# Side-chain swaps in a nanobody against a PROP1-like PPR protein

The target, a PROP1-like PPR domain-containing protein from fabids (possibly just one domain of it): MAMASSANKKKPKNNQTPESQFSCNLNFYSKSKDLHSAISLYDTALSQSTRLNQHHFNTLLYLCSISLNDPSTKDLSLRYGFRVFDHMVSNGIKTQ

The starting binder, a 120-residue nanobody: EVQLAESGGGLVEPGGSLRLSCAASGRLSNIAWTGWGRQAPGKQRELVATITRGGDTMYVDSVKGRFTISRDNAKNTVYLQMNSLKPEDTAVYYCNALELTRNPNVPVSWGQGTQVTVSS

Predicted complex (target, then binder):
Amino acid sequence: MAMASSANKKKPKNNQTPESQFSCNLNFYSKSKDLHSAISLYDTALSQSTRLNQHHFNTLLYLCSISLNDPSTKDLSLRYGFRVFDHMVSNGIKTQ
Amino acid sequence: EVQLAESGGGLVEPGGSLRLSCAASGRLSNIAWTGWGRQAPGKQRELVATITRGGDTMYVDSVKGRFTISRDNAKNTVYLQMNSLKPEDTAVYYCNALELTRNPNVPVSWGQGTQVTVSS
Repeated sequence: MAMASSANKKKPKNNQTPESQFSCNLNFYSKSKDLHSAISLYDTALSQSTRLNQHHFNTLLYLCSISLNDPSTKDLSLRYGFRVFDHMVSNGIKTQ
Repeated sequence: EVQLAESGGGLVEPGGSLRLSCAASGRLSNIAWTGWGRQAPGKQRELVATITRGGDTMYVDSVKGRFTISRDNAKNTVYLQMNSLKPEDTAVYYCNALELTRNPNVPVSWGQGTQVTVSS
């Protein structure tokens, strides 16, 4: 999956699924360390009842973890890290 | 993989206190998020408290001001101090850890759980 990085998020095509669009956009925002866009994407997915998988949750949590080092994103990282973590726990995504 | 073992559960009166401990087999410094969840009978498991590698804490609203999460890296142990316990806190409490790895498919590790019962 190739993502353009010259601007904001890639424009979706009509024949992409919401889950496929979410995955593409999330990977792009994670690689660019764009916490605000990733959070907006997550909140939109919640409002649309988009199902998230283990890869999605871990990508969001990883981004939150690395964003804790920047004071401008620390509070947002803590709040959404907890929210995303709790969401993952409630969906039963675990191995033990 | 991190192995987690909880202890400190029991029966306590409303208003009482308990301190849960979670011993980890791996280093906690390799863990991005660790904390406690709980599962009451007939309910989904919920996150109660988390602590990051940097020591920042977050709590579910229902326990704020009553529960305190902490950790001791030298002992490789996470604690949950539970004060002002209420009957609705009755649940099996599970320690958890999410390893920060290059592989985003690594699942959350959970312990076996310790029962907390708040009853007169």

The site was a helical face of the target, where Leu61, Tyr62, Leu68, Leu78, Phe82, Phe85 and Val89 offered a largely nonpolar surface, with Lys74 and Asp86 among its charged residues. The starting nanobody covered it with all three CDR loops and part of its framework. Numbering runs sequentially along each chain, without an antibody scheme.

All structures and outcomes here came from computation, and none was measured experimentally. Each variant was made from, and compared with, the best design up to that point, called the baseline.

## T52N

The T52N variant was predicted to bind the target worse. In CDR2, Thr52 had rested against the target's Leu68, whereas asparagine only grazed Leu68, Leu78 and Phe82. The binder's Leu47 also lost its backbone hydrogen bond to target Asp86. A polar amide probably suited this greasy patch less than threonine's methyl group did.

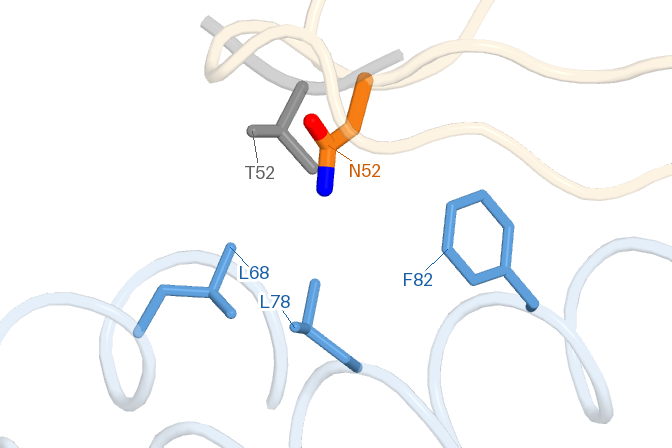
T52N, with the old side chain in gray, the new one in orange, and target Leu68, Leu78 and Phe82 in blue. Each close-up shows one of several predicted models, with close polar atoms joined by dashes; only those that persist from model to model count as bonds in the text.

## L98E

For the L98E variant, the computed affinity declined sharply. Leu98 in CDR3 had packed against the target's Leu61, and with glutamate there the complex could not be modelled with confidence. The likely cost was stripping water from a carboxylate to place it against hydrocarbon.

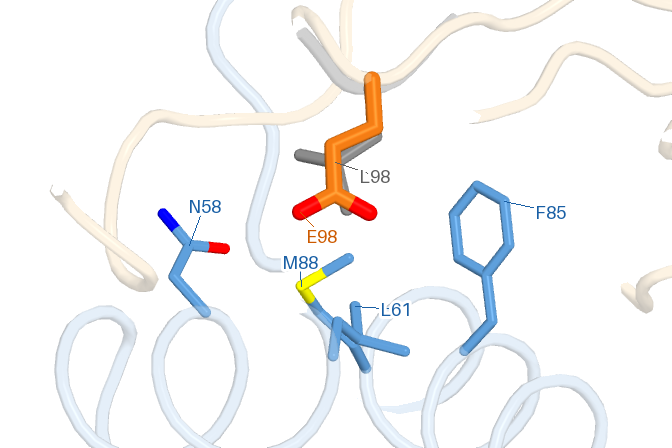
L98E laid onto the earlier design's pose, with target Asn58, Leu61, Phe85 and Met88.

## D56V

With D56V made, binding was likely to be far poorer. Asp56 in CDR2 had formed a salt bridge with the target's Lys74 while leaning on Leu78. The valine variant yielded no reliable binding arrangement. Valine cannot pair with a lysine's charge, so the bridge may have helped anchor this loop.

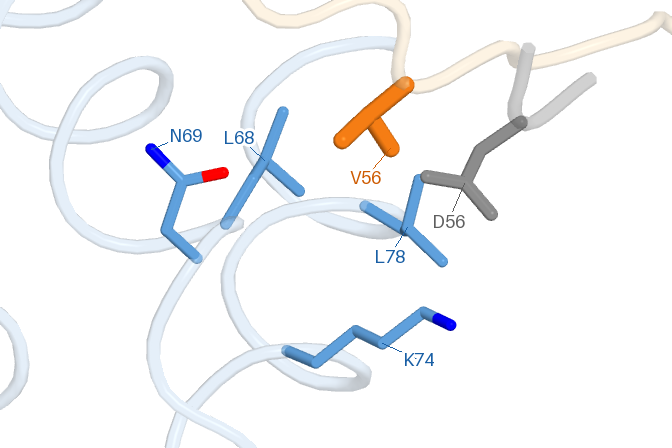
D56V with target Leu68, Asn69, Lys74 and Leu78.

## N105T

With N105T, predicted binding went up. Asn105 in CDR3 had only brushed the target's Gln54, His55 and Asn58, but threonine settled against His55. Its compact shape plausibly fitted this edge of the site better. The swap became part of the baseline.

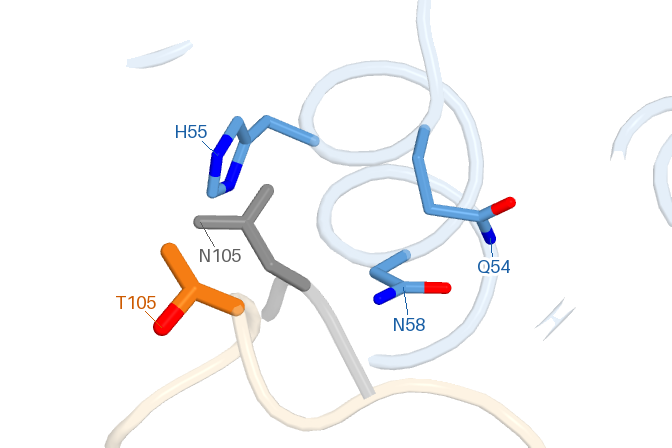
N105T with target Gln54, His55 and Asn58.

## A32V

A32V was tried next, and binding held steady in the model. Valine turned the faint contact between CDR1's Ala32 and the target's Ser65 into real packing, and the binder's Leu100 reached target Leu61. Extra nonpolar bulk beside a small polar residue apparently offered little, and the baseline kept alanine.

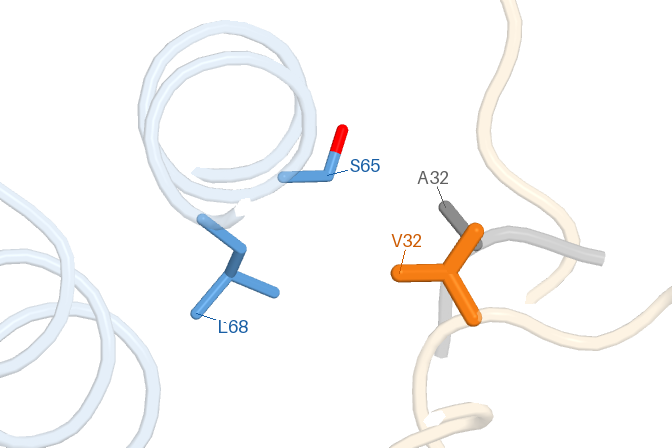
A32V with target Ser65 and Leu68.

## A32P and V108F

The variant carrying A32P and V108F was predicted to bind about as well as the baseline. Pro32 packed against the target's Ser65, which alanine had hardly reached. In CDR3, Val108 had touched target Phe85, Met88 and Thr95, with a backbone hydrogen bond to Thr95, but phenylalanine kept only Met88.

Elsewhere, the binder's Arg45, Leu98 and Leu100 gained packing, while its Val106 lost a backbone hydrogen bond to target Asn58. Gains and losses may have cancelled, and neither swap was kept.

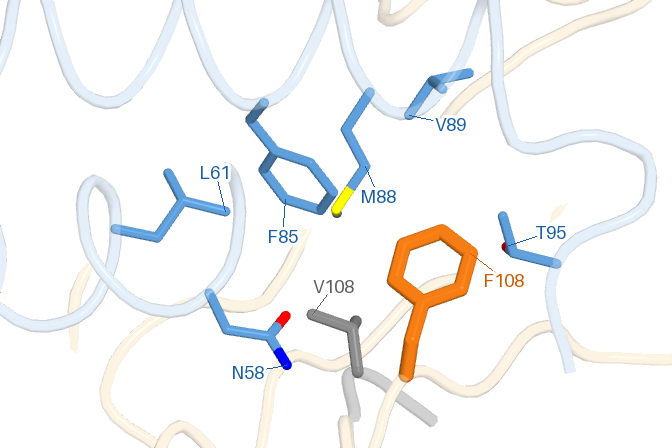
V108F with target residues including Phe85, Met88, Val89 and Thr95.

## T105S and S109R

For T105S with S109R, both in CDR3, the modelled affinity was essentially unchanged. Ser105 gave up threonine's packing on the target's His55 and just skimmed Asn58. Position 109 traded a marginal contact with target Thr95 for one with Gln96. This suggested that the His55 contact was dispensable, although one swap could have masked the other. The baseline stayed as it was.

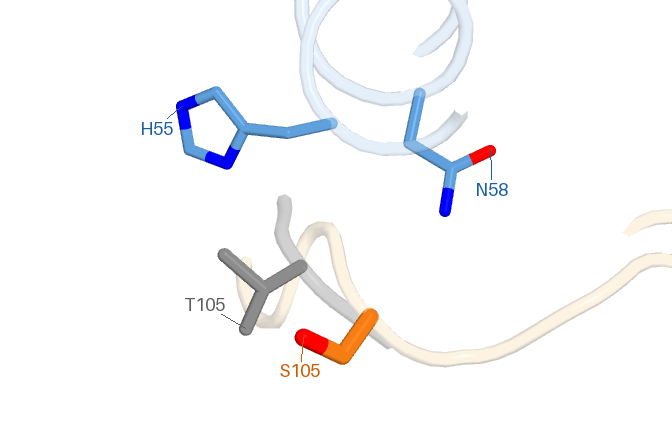
T105S with target His55 and Asn58.

## T52D

With T52D made, binding was expected to be much poorer. Thr52 had packed on the target's Leu68, and the aspartate variant gave no trustworthy model of the complex. Together with the asparagine result, this suggested that the leucine-lined patch disfavored added polarity, and a negative charge most of all.

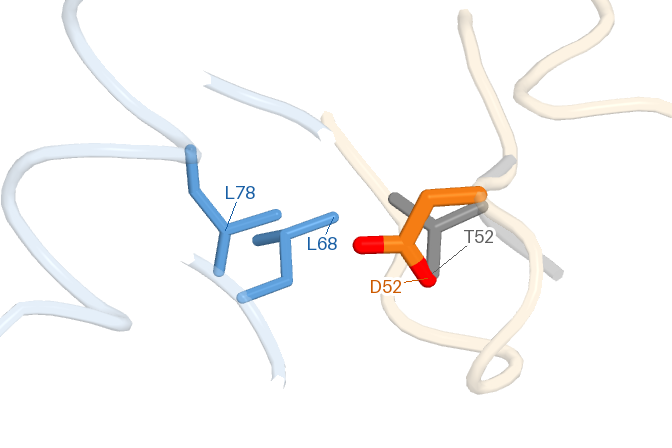
T52D laid onto the earlier design's pose, with target Leu68 and Leu78.

## S109L

With S109L, predicted binding stayed put. The binder's Ser109 had scarcely touched the target's Thr95, and leucine found no lasting partner. A hydrophobic side chain presumably had nothing to bury itself against here, so serine remained.

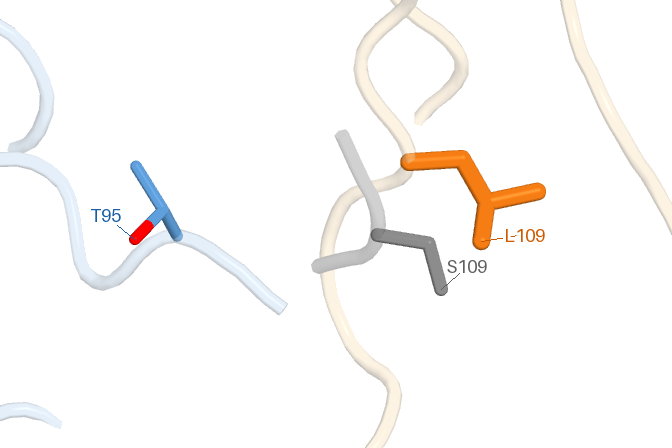
S109L with target Thr95.

## T105L

When T105L was tried, binding dropped in the model. Leucine packed against the target's His55 just as the binder's threonine had, so the contacts did not explain the loss. Since threonine had beaten asparagine and serine had been tolerated in a paired swap, the position may simply favor a small hydroxyl-bearing residue.

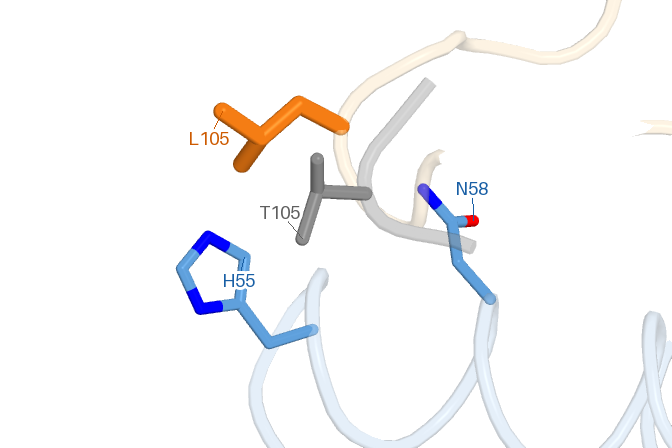
T105L with target His55 and Asn58.

## G54D

The G54D variant was predicted to bind the target better, and it became the baseline. Neither glycine nor aspartate at this CDR2 position made a steady contact with the target.

The differences lay elsewhere. The binder's Gln44 gained packing on target Ser90, Leu98 on Phe85, and Val106 on Leu61. Meanwhile, its Pro104 and Val106 lost their backbone hydrogen bonds to target Asn58, and Val108 left Met88. Replacing a flexible glycine might have steadied the loop, or the charge might have acted at a distance, but the contacts did not establish either.

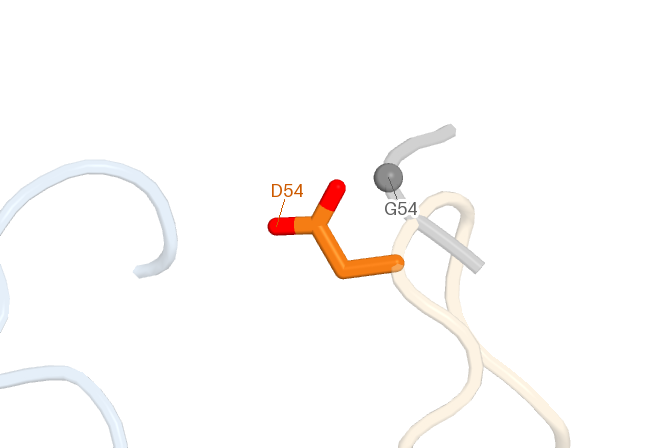
G54D, with no target residue close enough to be drawn.

## L98R

For the L98R variant, the predicted affinity fell steeply. The binder's Leu98 had been resting on the target's Phe85. Arginine instead packed against target Asn58 and hydrogen-bonded to its backbone. Further along CDR3, Pro104 lost target Tyr62, and Val106 lost both Leu61 and Tyr62. Despite new contacts from the binder's Arg102, Pro104 and Val108, the exchange seemed a poor substitute for leucine's hydrophobic fit.

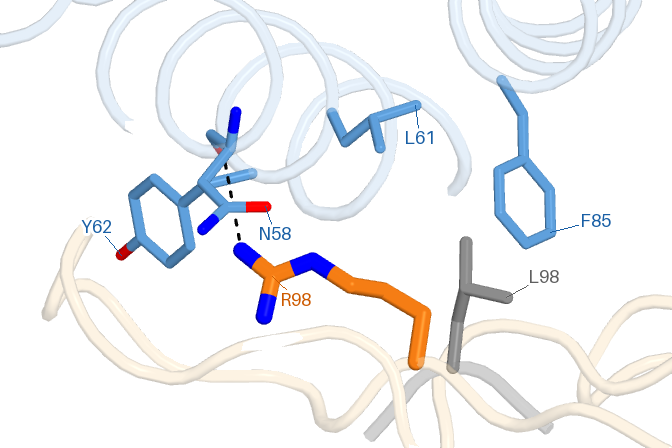
L98R with target Asn58, Leu61, Tyr62 and Phe85.

## M58E

With M58E made, binding was likely to be poorer. The binder's Met58, in CDR2, had stretched across the target's Leu78, Arg79 and Phe82. Glutamate retained only Phe82 and formed no salt bridge with Arg79. The binder's Trp33 gained some packing, while Gln44 and Val106 lost some. Methionine's flexible, nonpolar chain probably suited this surface better than a charge did, even with an arginine nearby.

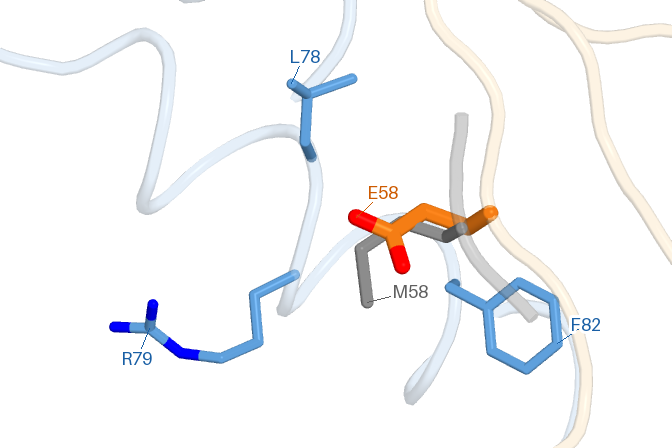
M58E with target Leu78, Arg79 and Phe82.

## N96G

With N96G, computed binding went down a long way. Asn96, at the base of CDR3, had packed against the target's Phe85, and glycine had no side chain to take its place. The binder's Thr50 picked up Phe85, but Pro104 and Val106 came away from target Tyr62, and Val106 from Leu61 too. Glycine may have both left a gap and loosened the loop.

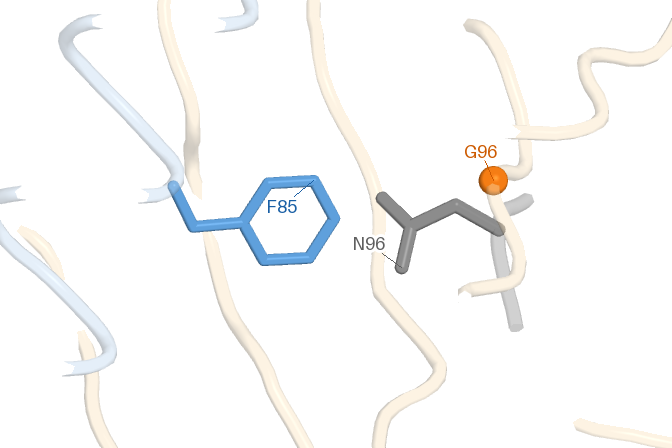
N96G with target Phe85.

## R102P and P107R

R102P and P107R were tried together, and binding rose in the model. Both lay in CDR3. Position 102 had no steady target contact before or after, and Arg107 lost proline's slight touch on the target's Thr95. The binder's Val106 gained packing on target Asn58, while Val108 lost its backbone hydrogen bond to Thr95.

Moving a proline changes which shapes a loop can adopt, so the benefit may have been conformational. Neither swap could be credited alone, and both entered the baseline.

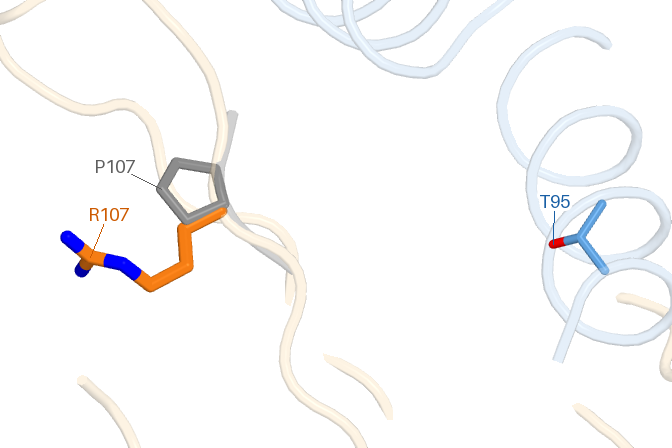
P107R with target Thr95.

## V106F

The V106F variant was predicted to bind far worse. In CDR3, Val106 had nestled against the target's Asn58, Leu61 and Tyr62. Phenylalanine kept Leu61 and Tyr62 but lost Asn58. The binder's Leu98 also lost target Leu61, although Val108 regained its backbone hydrogen bond to Thr95. The ring was probably too bulky for the space and disturbed neighboring packing.

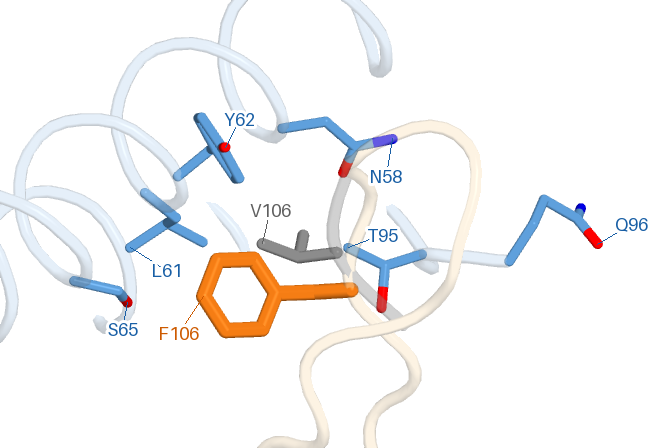
V106F with target residues including Asn58, Leu61, Tyr62 and Ser65.

## W33F and V108I

For W33F with V108I, the computed affinity held about level. Trp33 in CDR1 had hydrogen-bonded to the target's Ser65 and packed on Leu68, Leu78 and Gly81. Phenylalanine, smaller and lacking the indole NH, kept just the leucines. Ile108 added target Met88 to valine's contact with Phe85.

The binder's Ala32 and Leu100 also gained packing, while Asp56 slipped off target Leu78. These additions may have offset the losses at position 33, and neither swap was carried forward.

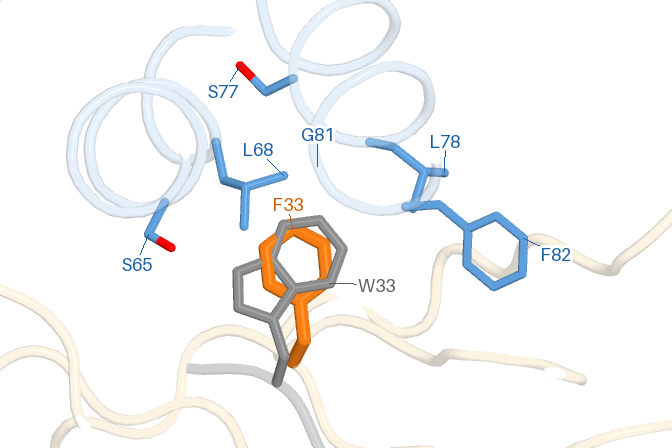
W33F with target residues including Ser65, Leu68, Leu78 and Gly81.

## L98K

With L98K made, binding was expected to be far poorer. The binder's Leu98 had spanned the target's Leu61 and Phe85, whereas lysine held only Phe85. Glutamate, arginine and lysine had now all fared badly here, which pointed to a hydrophobic spot that rejected charge of either sign.

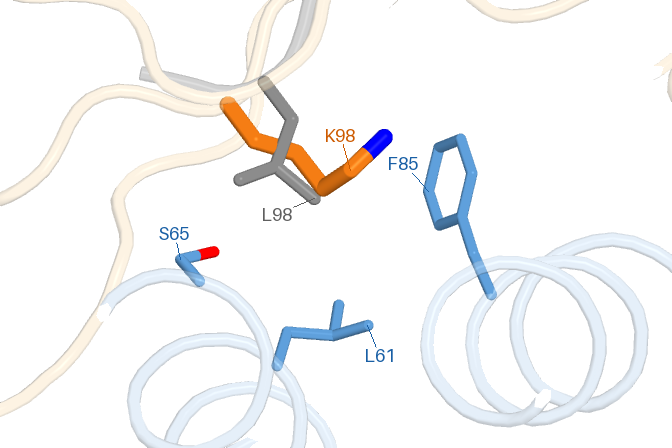
L98K with target Leu61, Ser65 and Phe85.

## The best design

The best design carried G54D, R102P, N105T and P107R. It was predicted to bind far better than the starting nanobody, with a confidently modelled interface.

Its sequence was: EVQLAESGGGLVEPGGSLRLSCAASGRLSNIAWTGWGRQAPGKQRELVATITRDGDTMYVDSVKGRFTISRDNAKNTVYLQMNSLKPEDTAVYYCNALELTPNPTVRVSWGQGTQVTVSS

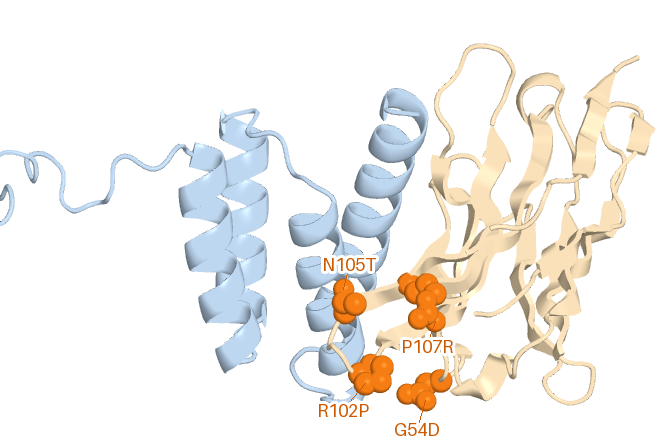
The whole final complex, with the target in pale blue, the binder in pale orange and the side chains that differ from the start as orange spheres.

## What this target wants from a binder

The predictions favored uncharged, well-fitted side chains over the middle of the site. In CDR3, that meant the binder's Leu98 between target Leu61 and Phe85, Asn96 against Phe85, and a compact Val106 against Asn58, Leu61 and Tyr62. In CDR2, they favored Thr52 on target Leu68 and Met58 across Leu78, Arg79 and Phe82, with an acidic Asp56 paired to target Lys74.

The binder's Trp33 and Val108 also lay in the interface, and an aromatic-for-aromatic, aliphatic-for-aliphatic pair of swaps there was tolerated. Framework residues Arg45, Leu47 and Trp110 covered target Val89, with Leu47 also reaching Phe82, Phe85 and Asp86, but these were never varied.

The predicted gains came from the margins and from residues outside the contact surface: a small threonine at binder position 105, aspartate at 54, and Pro102 together with Arg107. Changes at 32 and 109 brought no evident benefit. The predictions argued against charge at binder position 98, an acid at 52 or 58, an amide at 52, loss of the salt bridge at 56, glycine at 96, and extra bulk at 105 or 106.